Target, a Bacillales SmpA/OmlA domain-containing lipoprotein: MKAWVKLLFTLVLVFSLTACDKAFDGEKWSENPEERGSMMGSLQKKHELKGMTEDEIVELLGEPSSKQEEEEERQFVYYLGRASLGVDDSLLRLYFSEDGIVESYRITND

Starting binder, a nanobody: QVQLVESGGGLVQVGGSLRLSCVVSGSVRSIDAMGWYRQAPGKRREMVADIIGRHFILYAGSVKGRFTISRDNAKKTSYLQMNNVKPEDTGVYYCRLLGHRDYWGQGTQVTVSS

The target site centers on strands carrying S65 to Q68, V77, Y79, D89, L91, R93 and D110. Around them lie helical P33 and R36 and loop residues including E63, P64, E69 and R82.

Every structure and effect here comes from a computer model of the interface, not from measurement. Numbering runs sequentially along each chain, without an antibody scheme. Replacements are always in the binder, and each candidate is compared with the baseline, the best design so far.

## Candidate 1

What does D50S + D102N do? In CDR2, D50 hydrogen-bonds to target S66, while D102 in CDR3 lies against the like-charged target E63.

Result: The pair is predicted to be severely damaging, and no reliable pose emerges. Serine may be too short to reach target S66, outweighing any relief of charge repulsion.

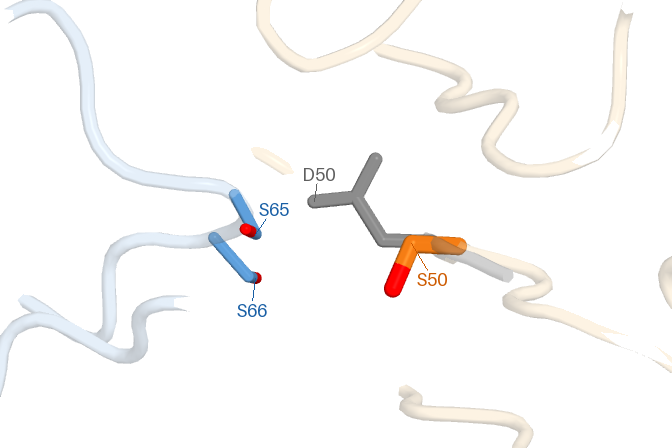
D50S near target S65 and S66, overlaid on the baseline pose, with the old side chain gray, the new orange and target residues blue. Each close-up shows one of several predicted models, with close polar atoms joined by dashes; the discussion ignores those that don't recur across predictions.

## Candidate 2

How does F56Q + Y59H + R96G fare? In CDR2, F56 rests on target L91 and D110, and Y59 grazes target Q68. CDR3's R96 hydrogen-bonds to the backbone of target P64 and S65.

Result: Heavy damage is predicted, with no dependable placement of the binder. Glycine cannot supply arginine's side-chain hydrogen bonds, a plausible cause, though the other replacements may contribute.

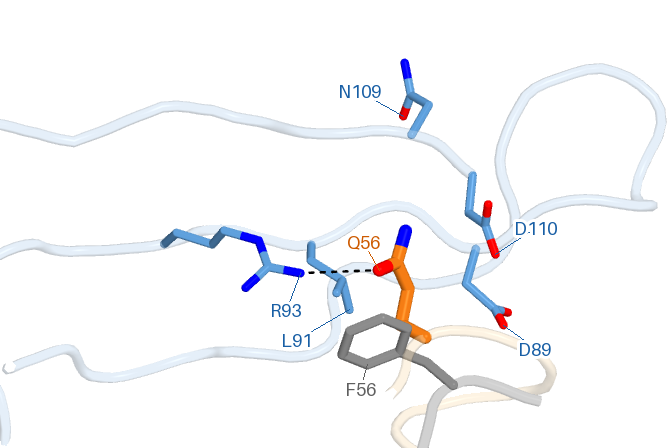
F56Q near target L91, R93 and D110.

## Candidate 3

In CDR2, R54 and H55 both make backbone hydrogen bonds to target D89, and R54 presses against the similarly positive target R82. What follows from R54M + H55N?

Result: This is predicted to be very damaging. Both backbone bonds survive and M54 meets target R82 without repulsion, while binder D102 leaves target E63. These contacts do not explain so large a loss.

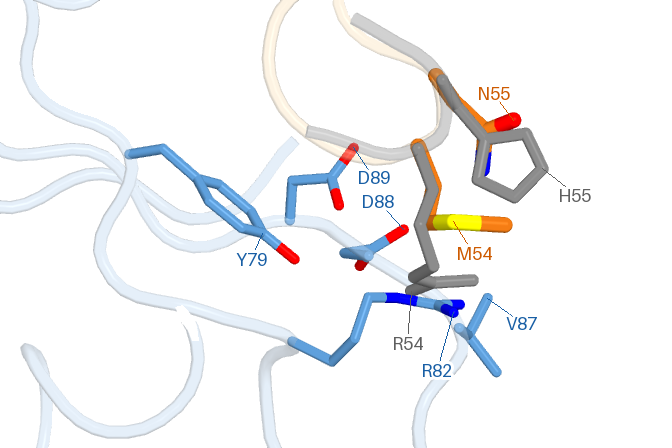
R54M + H55N near target R82 and D89.

## Candidate 4

What happens with A33S + Y59S? A33 in CDR1 sits against target S65, and Y59 only brushes target Q68.

Result: The pair is predicted to be advantageous and becomes the baseline. S33 keeps the packing and adds a hydrogen bond to the backbone of target S65, while S59 stays peripheral. A small hydroxyl probably suits this exposed backbone, although neither replacement is tested alone.

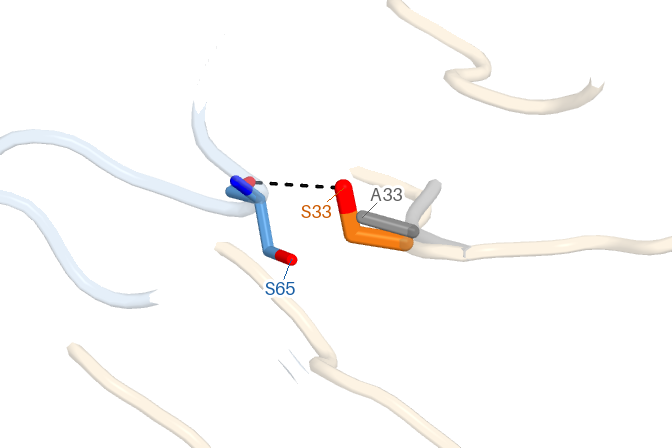
A33S beside target S65.

## Candidate 5

What is the effect of D32I + F56T + H100P? CDR1's D32 touches target P33, hydrogen-bonds to target S65 and forms a salt bridge with target R36. F56 covers target L91, R93 and D110, and CDR3's H100 touches target E31.

Result: Predicted to be advantageous, all three enter the baseline. I32 lies against target P33 and Y79, T56 hydrogen-bonds to target D89 through backbone and side chain, and P100 makes no lasting contact. Framework Y37 gains a bond to the backbone of target K67. Nonpolar packing and the new bonds may together outweigh the lost salt bridge.

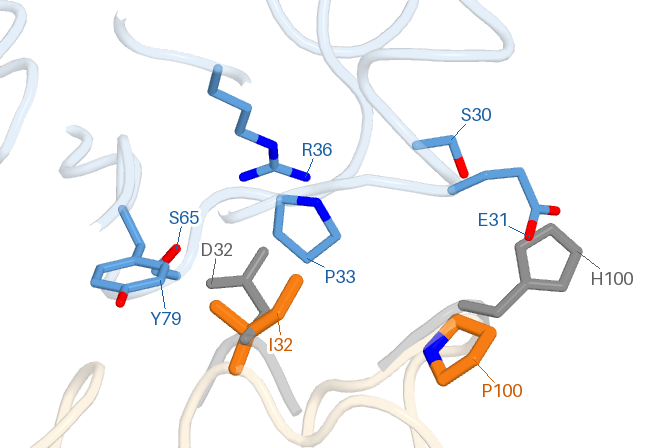
D32I + H100P near target E31, P33, R36 and Y79.

## Candidate 6

How does R54K + T56Y + S59H compare? R54 and T56 both hydrogen-bond to target D89, R54 also leans on target R82, and S59 skims target Q68.

Result: The prediction is strongly damaging. Y56 reaches target L91, R93 and D110, but binder positions 54 to 56 all lose their bonds to target D89. K54 still faces the positive target R82, and H59 hardly engages. The aromatic ring may displace the loop.

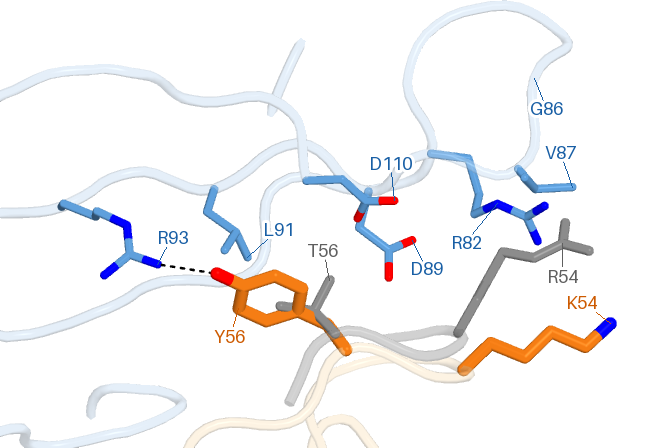
T56Y + R54K near target R82, D89, L91 and R93.

## Candidate 7

Within CDR2, G53 lightly touches target Y79 and D89, and L58 rests on target V77. What does G53K + L58F bring?

Result: It is predicted to be damaging. K53 forms a salt bridge with target E34, and F58 spreads across the target strands, yet binder R54 and H55 lose their backbone bonds to target D89. Extra bulk, or losing glycine's flexibility, may disturb the loop's fit.

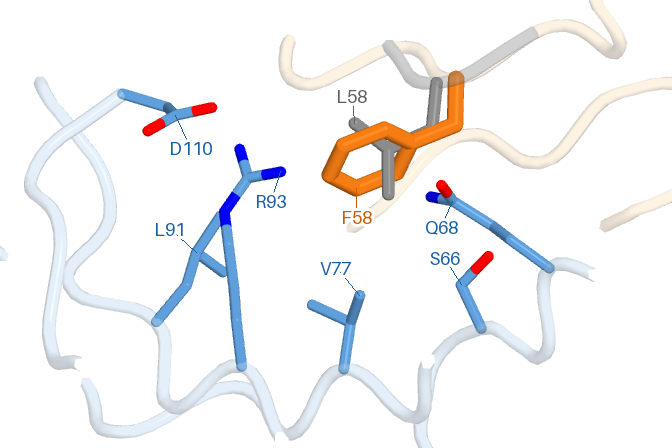
L58F near target Q68, V77, L91 and R93.

## Candidate 8

What comes of D50L + I52L? D50 hydrogen-bonds to target S66, and CDR2's I52 nestles against target S65, V77 and Y79.

Result: No convincing complex forms, and the pair is predicted to be severely damaging. L50 cannot make the side-chain hydrogen bond, and L52 branches differently from isoleucine, so either could spoil the fit.

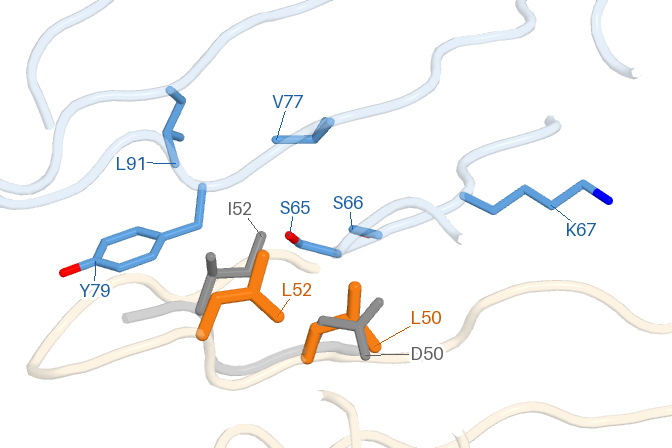
I52L + D50L near target S66, V77 and Y79, overlaid on the baseline pose.

## Candidate 9

I52 contacts target S65, V77 and Y79, while L98 in CDR3 touches target S65. How does the interface respond to I52V + L98F?

Result: The replacements are predicted to be damaging. V52 only grazes the target, F98 adds contact with target E63, and binder Y37 loses its bond to target K67. Valine, one carbon shorter, probably underfills the space.

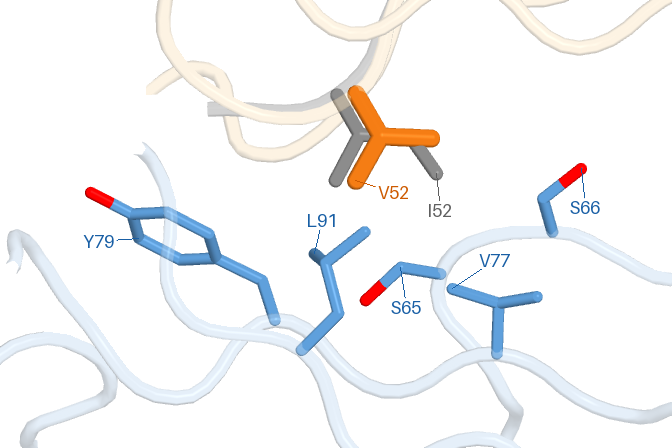
I52V near target S65, V77 and Y79.

## Candidate 10

What about I52Y + T56Y? I52 sits on the patch around target V77 and Y79, and T56 hydrogen-bonds to target D89.

Result: The two tyrosines are predicted to be highly damaging, leaving the pose uncertain. Their rings may be too large for CDR2 to settle against the strands.

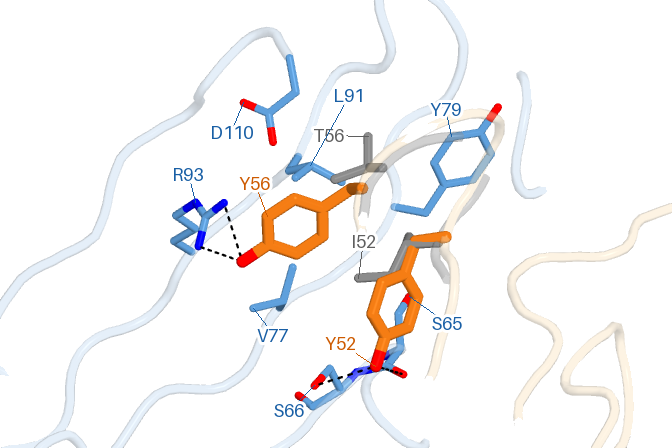
I52Y + T56Y near target V77, Y79, L91 and D110.

## Candidate 11

What does R96Y + L98R do to CDR3? R96 bonds to the backbone of target P64 and S65, and L98 lies against target S65.

Result: A strongly damaging effect is predicted. Y96 has no stable contact, while R98 touches target E63 and bonds to the backbone of target P64. Binder Y37 and M47 release target K67 and Q68. As with R96G, losing arginine at 96 seems costly, and one placed nearby apparently cannot compensate.

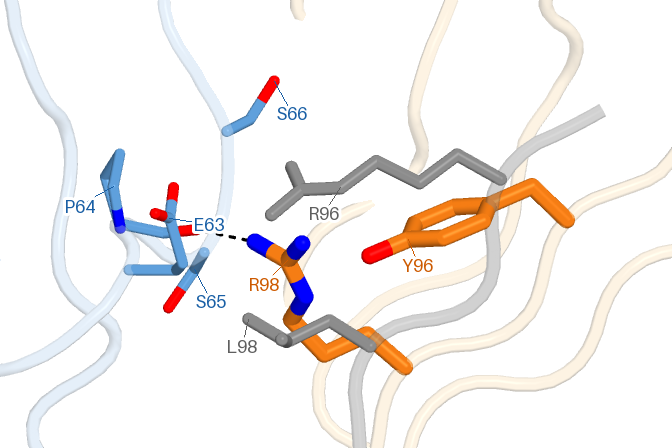
L98R + R96Y near target E63, P64 and S65.

## Candidate 12

L58 rests on target V77, and P100 has no persistent partner. What is the effect of L58M + P100E?

Result: This pair is predicted to be advantageous and is carried into the baseline. M58 stays on target V77 and E100 remains free, while binder I52 gains contact with target S66 and T56 with target L91. Flexible methionine may let CDR2 seat more closely, though E100 could also contribute.

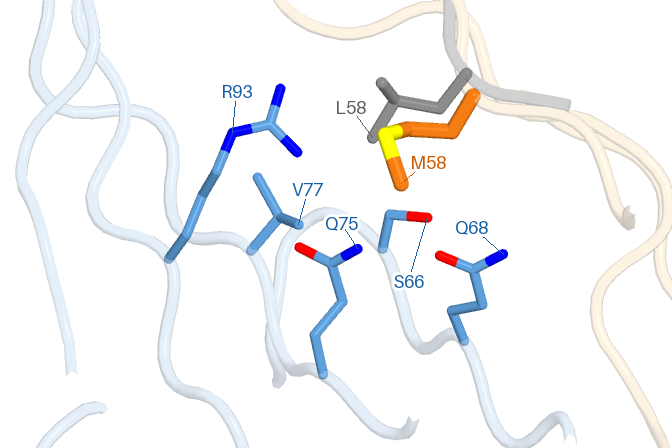
L58M near target Q68, V77 and R93.

## Candidate 13

How does D50Y + I52P + R54H fare? D50 bonds to target S66, I52 touches target S65, S66, V77 and Y79, and R54 meets target R82 and D89.

Result: The trio is predicted to be very damaging and yields no trustworthy pose. Tyrosine may crowd target S66 and proline may distort CDR2, but the causes cannot be separated.

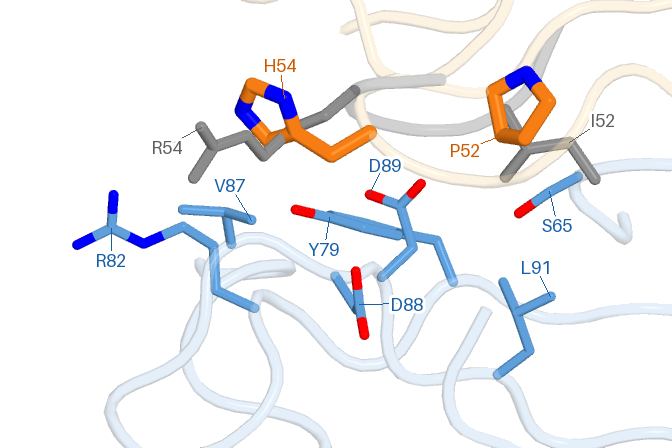
R54H + I52P near target Y79, R82 and D89, overlaid on the baseline pose.

## Candidate 14

What follows from I32L + H55G + L98N? I32 lies on target P33 and Y79, H55 hydrogen-bonds to target D89 and D110, and L98 touches target S65.

Result: These are predicted to be tolerated, with essentially no change, so the baseline stands. L32 keeps the same partners and N98 hydrogen-bonds to target S65. G55 loses histidine's bonds, and binder T56 loses its bonds to target D89. Gains may offset losses, or those bonds may be dispensable.

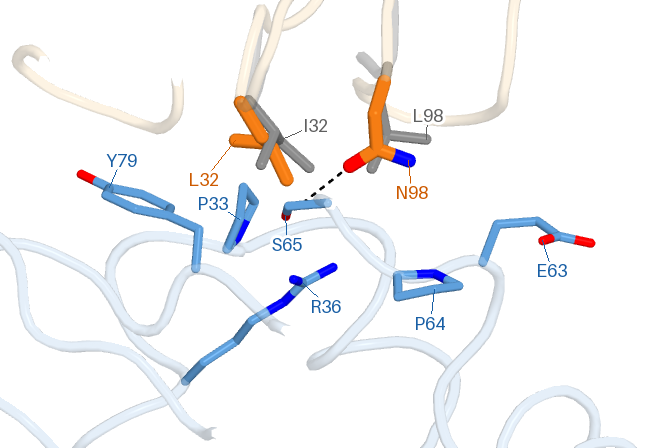
I32L + L98N near target P33, S65 and Y79.

## Candidate 15

D50 and I52 both contact target S66, with I52 extending to target V77 and Y79. What happens with D50S + I52W?

Result: Severe damage is predicted. The binder shifts, with S50 bonding to target E56 and W52 lying on target M52 and E56. Binder S33 and Y37 lose their bonds to the target backbone. Tryptophan probably cannot fit the original patch, and serine may hold it poorly.

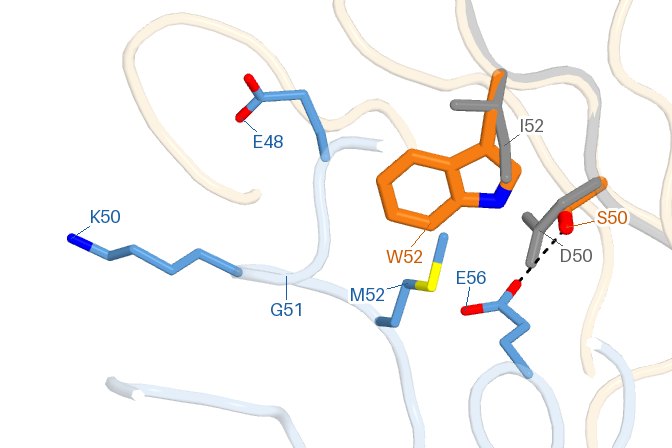
I52W + D50S near target M52 and E56, with the baseline binder overlaid on the new pose.

## Candidate 16

How does S33R + I52T compare? S33 bonds to the backbone of target S65, and I52 spans target S65, S66, V77 and Y79.

Result: The pair is predicted to be heavily damaging, with no credible pose. Arginine may overfill a tight spot, while threonine brings a shorter, polar side chain to a partly nonpolar patch.

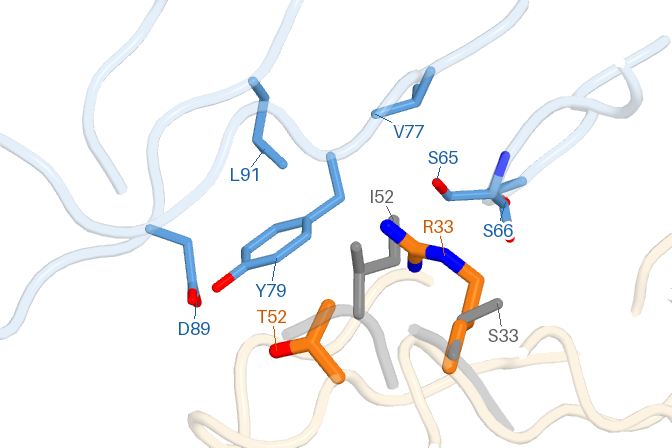
I52T + S33R near target S65, V77 and Y79, overlaid on the baseline pose.

## Candidate 17

What comes of S33I + R54I + T56Y? S33 hydrogen-bonds to target S65, while R54 and T56 bond to target D89.

Result: This combination is predicted to be very damaging. I33 still touches target S65 but cannot offer serine's bond. I54 keeps its backbone bond and meets target V87, and Y56 trades target D89 for R93. Binder I52 loses target S65 and Y79, suggesting that added bulk unseats the central packing.

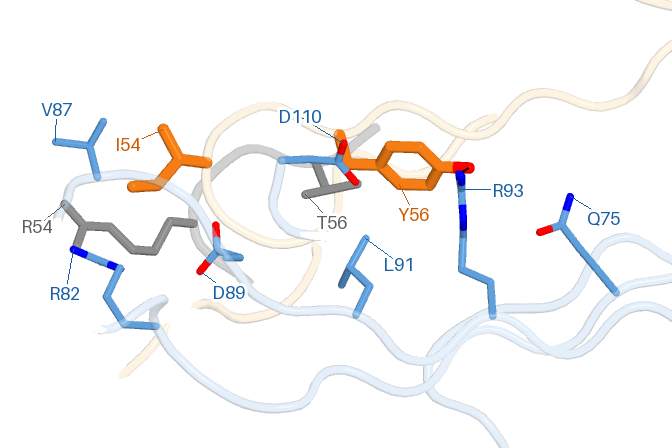
T56Y + R54I near target V87, D89 and R93.

## Candidate 18

I32 and I52 both touch target Y79, and R54 lies against target R82. What does I32R + I52M + R54H do?

Result: The outcome is predicted to be strongly damaging. R32 approaches the like-charged target R36, and M52 retains only target S65. H54 hydrogen-bonds to target Y79, R82 and D89, but this apparently cannot repay the repulsion and lost nonpolar packing.

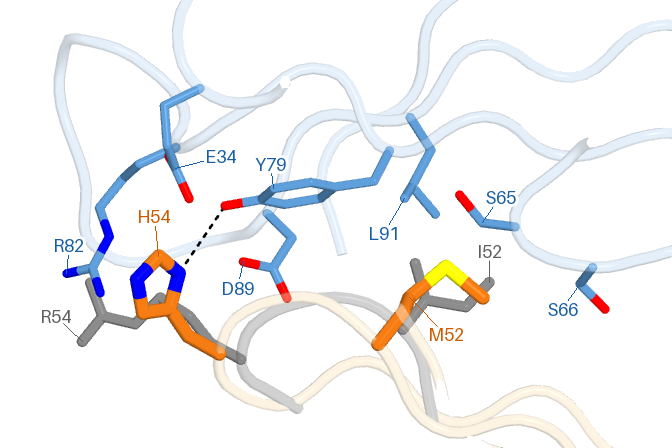
R54H + I52M near target S65, Y79, R82 and D89.

## Candidate 19

What is the effect of S33D + R54H? S33 bonds to the backbone of target S65, and R54 contacts target R82 and D89.

Result: The pair is predicted to be damaging. D33 bonds to target S65, though no longer to its backbone, and H54 bonds to target Y79 and R82. Framework Y37, R44 and M47 lose target K67, E69 and Q68, respectively, so the local bonds may come at the cost of wider fit.

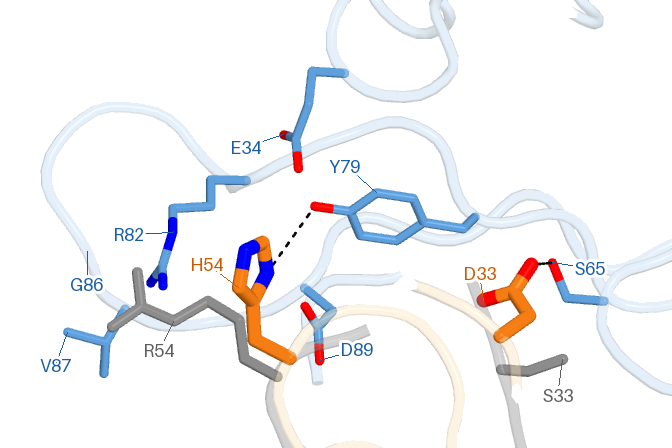
R54H + S33D near target S65, Y79 and R82.

## What the target wants

The best design is candidate 12: QVQLVESGGGLVQVGGSLRLSCVVSGSVRSIISMGWYRQAPGKRREMVADIIGRHTIMSAGSVKGRFTISRDNAKKTSYLQMNNVKPEDTGVYYCRLLGERDYWGQGTQVTVSS

It differs from the start by D32I + A33S + F56T + L58M + Y59S + H100E and is predicted to be far better, with a confidently modelled interface.

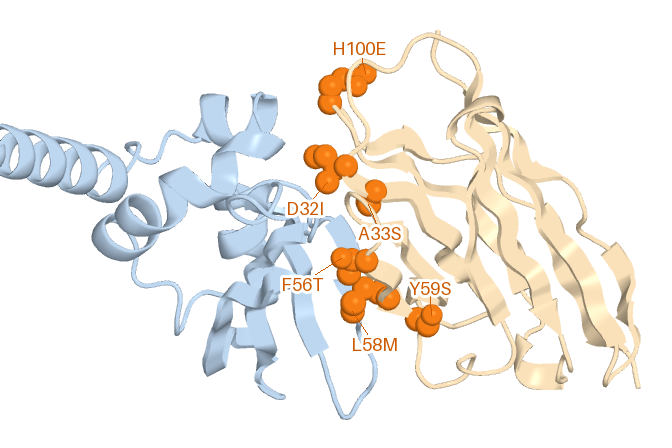
The final complex, with the target pale blue, the binder pale orange and side chains changed from the start as orange spheres.

Because replacements come in groups, preferences at single positions are inferences. The predictions favor binder D50 bonding to target S66, I52 filling the patch at target V77 and Y79, and R96 reaching the backbone of target P64 and S65. Every candidate that alters one of these fares worse. The same holds for R54, despite its positive neighbor, target R82.

Around this core, the predictions favor isoleucine or leucine at binder 32 against target P33 and Y79, serine at 33 for the backbone of target S65, compact threonine at 56 beside target D89, and methionine at 58 over target V77. Framework Y37, R44 and M47 extend the interface along target K67 to E69. Binder positions 55 and 98 allow some variation, and 59 and 100 contribute little direct contact.

They disfavor large or charged side chains at binder 33, tyrosine at 56, added bulk at 53 and 58, and positive charge facing target R36. New contacts tend not to help when CDR2 or the framework loses its fit against the target strands.